The target is the phage tail E family protein.

Target sequence: MKNKTVTLIQPLKRGETEINEIRLIKPNVNALKGLKMFDVMQMDVDAYCQLLPRITQPSLGKVEILNLDPIDFTALCSETIGFFVKTETNEETAEDMTAELQA

Starting binder sequence: SNEALAMIVLILRISHIILVGLAGVPDKDAKKVVKMVMHNSKEETLKAIKKALGLEDEDSDDEDKKFIYEQLEEIVEHFHKLMNQ

Here is the predicted structure of the unmutated complex.
Amino acid sequence: MKNKTVTLIQPLKRGETEINEIRLIKPNVNALKGLKMFDVMQMDVDAYCQLLPRITQPSLGKVEILNLDPIDFTALCSETIGFFVKTETNEETAEDMTAELQA
Amino acid sequence: SNEALAMIVLILRISHIILVGLAGVPDKDAKKVVKMVMHNSKEETLKAIKKALGLEDEDSDDEDKKFIYEQLEEIVEHFHKLMNQ
Repeated sequence: MKNKTVTLIQPLKRGETEINEIRLIKPNVNALKGLKMFDVMQMDVDAYCQLLPRITQPSLGKVEILNLDPIDFTALCSETIGFFVKTETNEETAEDMTAELQA
Repeated sequence: SNEALAMIVLILRISHIILVGLAGVPDKDAKKVVKMVMHNSKEETLKAIKKALGLEDEDSDDEDKKFIYEQLEEIVEHFHKLMNQ
């Protein structure tokens, strides 16, 4: 099981508690149900309002997600996408495809 | 245009990410399937995707792999719509 910790630039408040670190858990297929992977990979806000509550500890609510600093939202999305990407292999495939499309 | 090319490359990258990162398909097999998106019919490509996911039997109860197949089917359809512009 993989997880990552994301430190928020703008901590969230829940009553007297301040949340400045979010544990992000690698999504399984069950966490992705009802969502389109295309939207997840495009950092779609509505998709992440549904996905992040399923894969964050503490679990983020929709209102909290919509009020995140844009840098924090992007960091959570980027780290989520990073669970699925082997950068060397994916970049090699993109380079091969680009060359074929340009022929 | 550069914008259309960028979108096509993104679709191919997403297809590869789903096959390897979510479905656990070996990288070499995933690369073959992604190349088929560009060069083969939609029907041939979807058949190859089913094979790579182990869904050749209609009686499979692997709901996770069926979900993954549906995601890839939508993406392959997206690619072919873009190529027909």

Every structure and every judgment about binding here is computed, not measured.

We begin with H16Y and K35M in the binder, and the variant ranks about the same as the starting design, which remains the reference. H16 rests against the target's T93, whereas tyrosine only grazes T89, N90 and T93. Position 35 hardly reaches the target's E100 with either side chain.

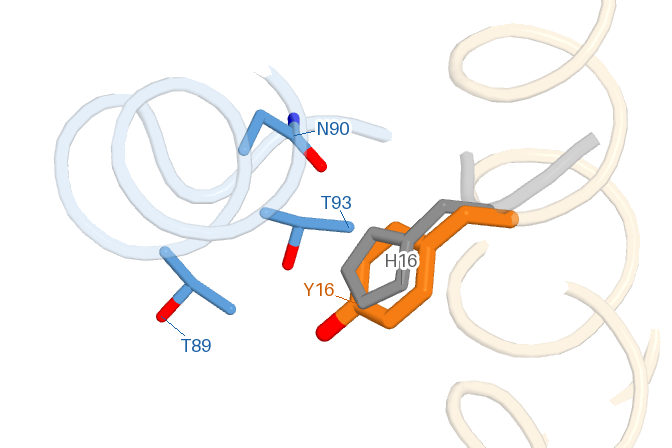
H16Y beside the target's T89, N90 and T93, with the old side chain gray, the new one orange and target residues blue. The close-ups each come from a single predicted structure, whose polar contacts are dashed; only those that persist from model to model count as bonds in the text.

G21D is predicted to bind more tightly. Glycine, in the binder's first helix, offers the target almost nothing. Aspartate forms a salt bridge with the target's K26, lies against F84 and V85, and accepts a hydrogen bond from the V85 backbone. The carboxylate probably helps by reaching previously unused partners, and this variant becomes the reference.

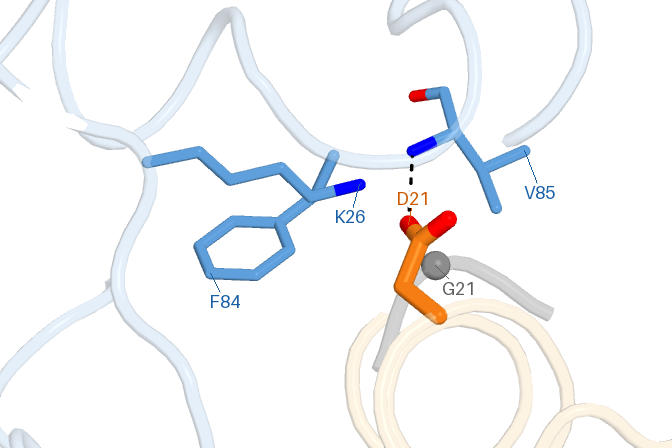
G21D with the target's K26, F84 and V85.

L5F with V34L gives a predicted loss, so neither stays. Both larger side chains keep their target partners: T98 and Q102 for position 5, M97 for position 34. However, the binder's M38 loses the target's T98, and its H39 loses E100, suggesting that added bulk nudges the second helix.

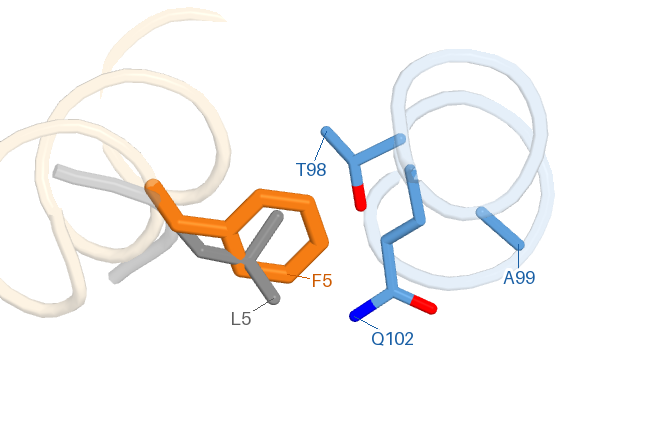
L5F near the target's T98, A99 and Q102.

Combining L10M and R13D ranks worse, and the reference stands. Methionine keeps leucine's contacts with the target's F38 and Q42. R13, though, hydrogen-bonds to the target's N90 and touches E91, while aspartate finds no lasting partner. A short, negative side chain may be poorly suited to this acidic stretch.

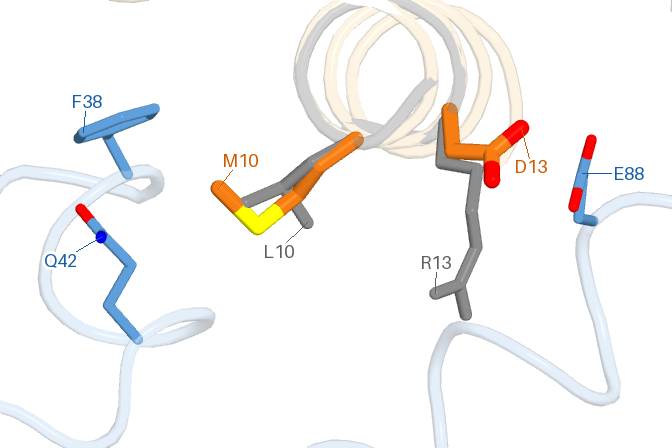
R13D and L10M, with the old binder overlaid on the new pose beside the target's F38, Q42 and E88.

The variant carrying I8M and I17H is expected to be a stronger binder, and both substitutions go forward. M8 retains the target's L101 but not T98. Histidine gives up isoleucine's contacts with the target's M41, V85 and N90, keeps F84 and hydrogen-bonds to the F83 backbone. The whole binder also shifts, bringing its V9 against the target's A94 and M97, so we cannot credit any single contact.

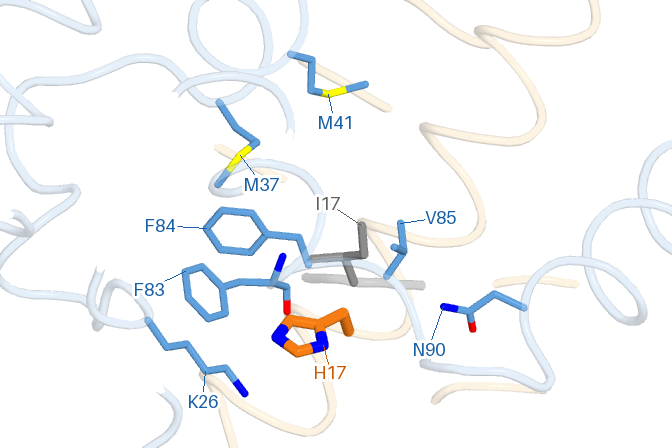
I17H among target residues including M41, F83, F84 and V85.

With V34I and F67D, the design is predicted to bind more weakly, and we leave both behind. Position 34 only brushes the target's M97 either way. F67, in the binder's fourth helix, covers the target's V29, L32 and K33, a patch that aspartate scarcely reaches. Losing this largely hydrophobic packing is the likelier cause.

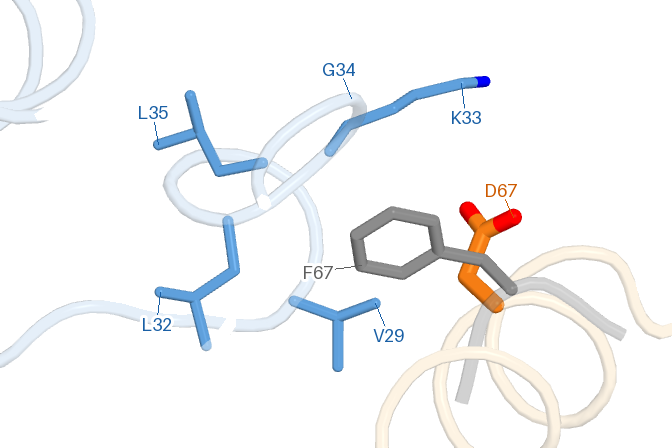
F67D facing the target's V29, L32 and K33.

R13Q together with I75L brings a predicted gain and gives us a new reference. Glutamine keeps the target's V85 and M97 while releasing A94, and leucine meets the target's M37 and F38 as isoleucine does. The binder's Q71 also settles against M37. These modest changes do not reveal which substitution matters.

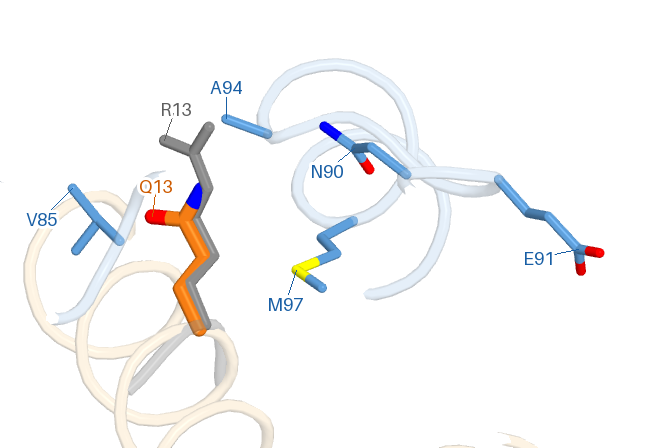
R13Q with the target's V85, A94 and M97.

L75P ranks far worse and is dropped. Proline still touches the target's F38 but loses M37, and the binder's I68, Q71 and E74 lose packing against V29, M37 and K36, respectively. Proline lacks the backbone NH that a helix uses for hydrogen bonding, so distortion of the fourth helix could explain why the effect spreads.

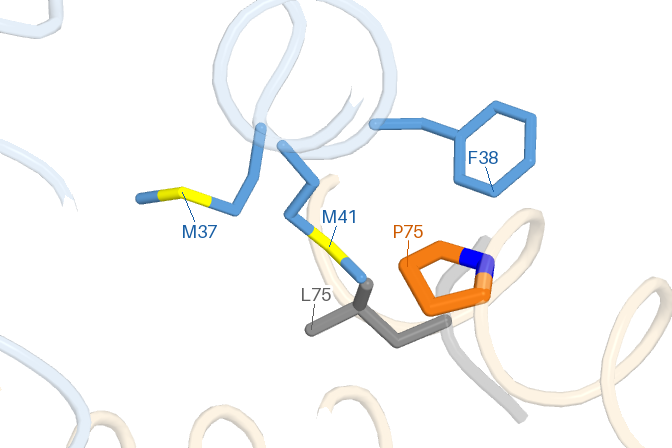
L75P beside the target's M37, F38 and M41.

I11F is expected to make a weaker binder, so isoleucine stays. The ring keeps the target's M41 and adds F38, but the binder's L75 loses F38 and its E74 no longer lies against K36. The new contact seems to come at the cost of crowding the neighboring helix.

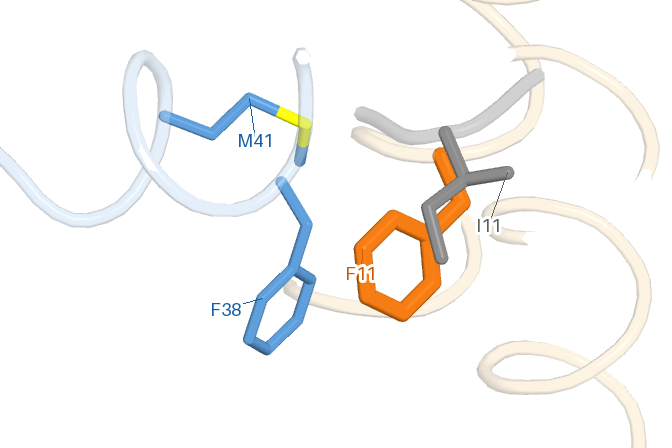
I11F next to the target's F38 and M41.

For Q13K with H78K, the result is a predicted loss, leaving the reference unchanged. K13 keeps the target's M97 and trades V85 for A94, while position 78 stays on F38. The binder's L5 and V9 both lose the target's T98, and its I11 loses M41, so the first helix may sit less snugly.

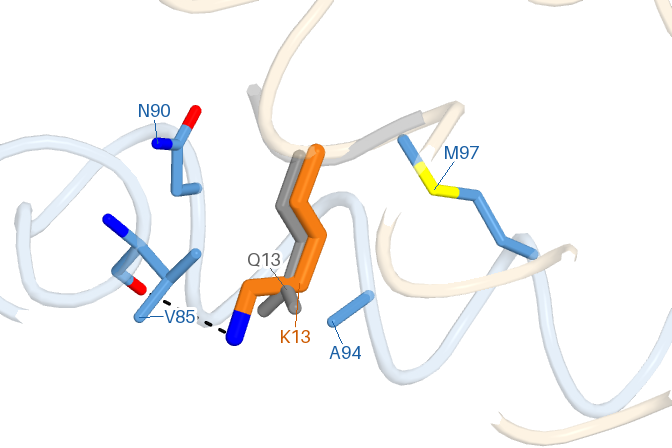
Q13K near the target's V85, N90, A94 and M97.

Pairing H78K with H17I leaves predicted binding essentially unchanged, and this variant is not adopted. Position 17 still touches the target's F84, and position 78 still touches F38. Changes elsewhere may cancel: the binder's I14 gains the target's M37 and F38, for example, while its D21 loses the salt bridge to K26.

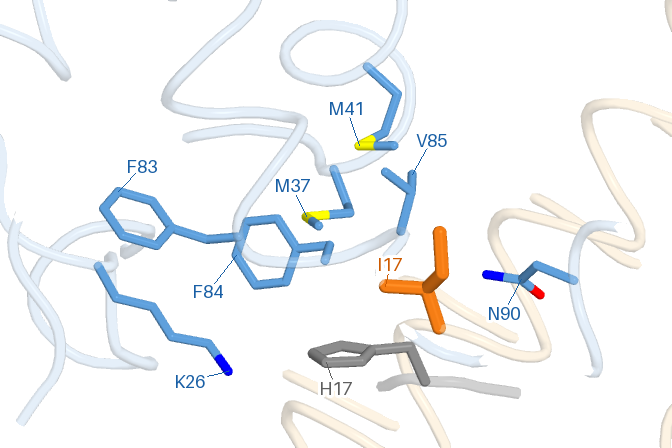
H17I among target residues including K26, F83 and F84.

H17W plus E74Y is predicted to bind more weakly, and neither is retained. Tryptophan reaches beyond the target's F84 to L32 and M37 and hydrogen-bonds to the F83 backbone. Tyrosine meets the target's F38 but gives up glutamate's salt bridge with K36. That lost charge pairing, or the bulk of the rings, may outweigh the added contacts.

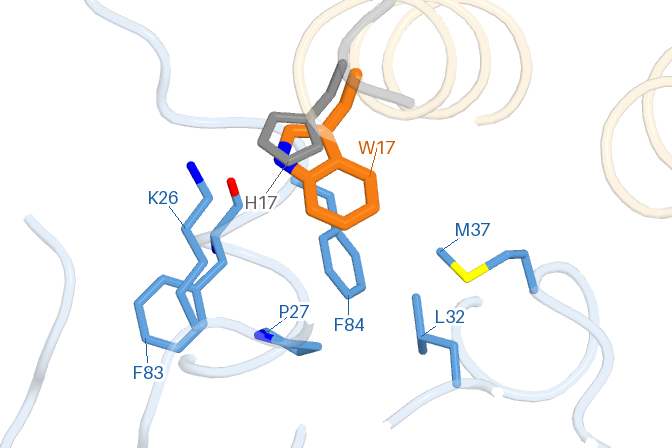
H17W with the target's L32, M37, F83 and F84.

L10Y with I14V ranks better, and both join the reference. Where leucine touches only the target's M41, tyrosine also reaches I81 and V85 and hydrogen-bonds to the M41 backbone. Valine keeps M41 and adds M37. Positions 10 and 14 lie about a helical turn apart, so the smaller residue may make room for the larger.

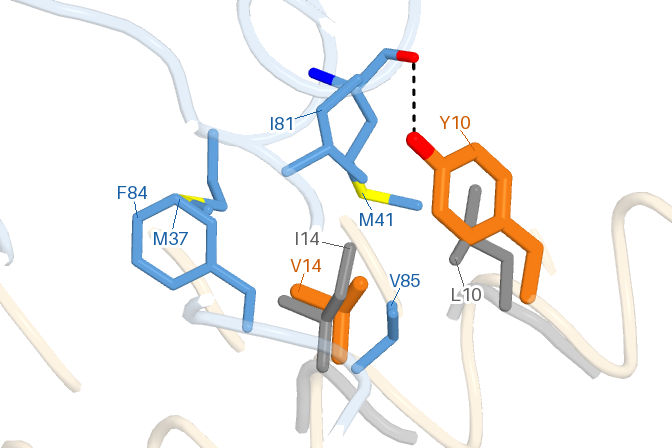
L10Y and I14V against the target's M37, M41, I81, F84 and V85.

A predicted gain follows from H17T with H78K, and we carry both forward. Threonine stays against the target's F84, with the backbone hydrogen bond now going to F84 instead of F83. K78 remains on the target's F38, and the binder's D21 gains a salt bridge with K86. Since H78K also appears in variants that rank worse or level, threonine is the more plausible contributor, though it is never tested alone.

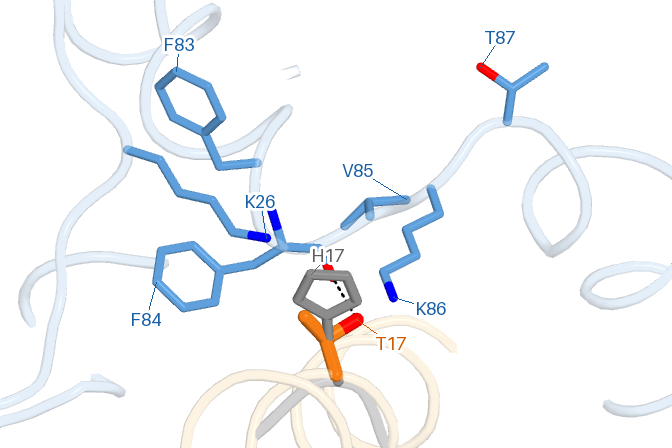
H17T beside the target's K26, F83, F84 and K86.

F79V ranks about level with the reference, which keeps its phenylalanine. Valine has no consistent contact to replace the ring's packing on the target's L101. Meanwhile, the binder's I11 picks up the target's F38 and M41, which may compensate.

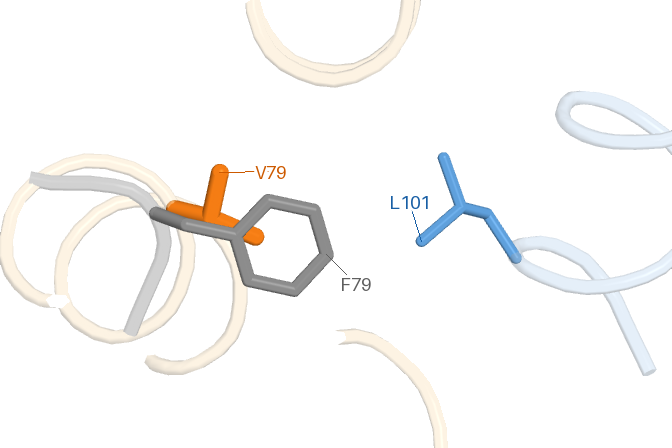
F79V and the target's L101.

Q71F with E74W produces a large predicted loss, and both are set aside. In the reference, Q71 lies against the target's M37 and hydrogen-bonds to its backbone, while E74 only skims K36 and F38. The variant cannot be placed reliably on the target, so its contacts are unknown. Phenylalanine's side chain cannot make that hydrogen bond, and the large rings may not fit, but either explanation is conjecture.

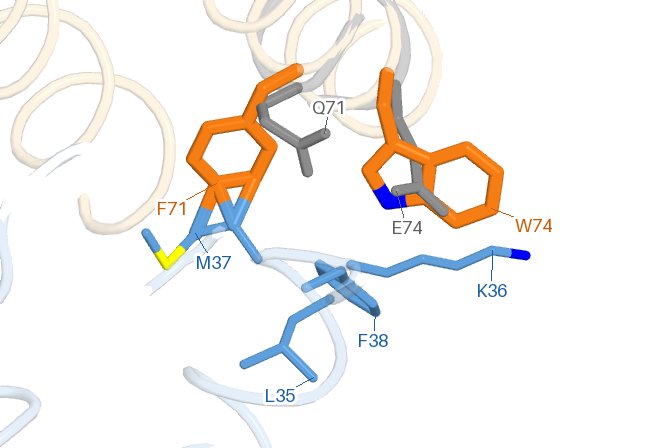
Q71F and E74W with the target's L35, K36, M37 and F38.

The best design overall carries I8M, L10Y, R13Q, I14V, I17T, G21D, I75L and H78K. It ranks far better than the start, and its interface is predicted with confidence.

Final binder sequence: SNEALAMMVYILQVSHTILVDLAGVPDKDAKKVVKMVMHNSKEETLKAIKKALGLEDEDSDDEDKKFIYEQLEELVEKFHKLMNQ

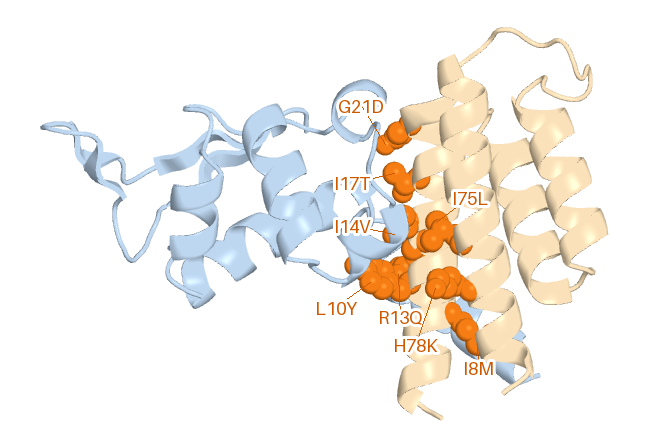
The final complex, with the target pale blue, the binder pale orange and side chains that differ from the start as orange spheres.

So what does this target want? The predictions favor a largely hydrophobic face, with polar groups placed to meet the target's backbone and lysines. On the binder's first helix, L5, M8, V9 and L12 cover the target's helical stretch around M97, T98 and L101, supported by M38 from the second helix, whose K35 and H39 engage the target's E100. Binder Y10 paired with a small V14 suits the patch around the target's M41. Neutral glutamine at 13 and compact, hydrogen-bonding threonine at 17 belong to the favored combinations. The clearest individual preference is aspartate at 21, within reach of the target's K26 and K86.

On the fourth helix, the predictions favor keeping aromatic F67 against the target's V29 and L32, polar Q71 at the M37 backbone, and aliphatic L75 alongside K78 against F38. They argue against proline at binder position 75 and phenylalanine at 11. With less certainty, because these substitutions come in pairs, they also disfavor aspartate or lysine at 13, aspartate at 67, extra bulk at 5 and 34, and large aromatic rings at 17, 71 and 74.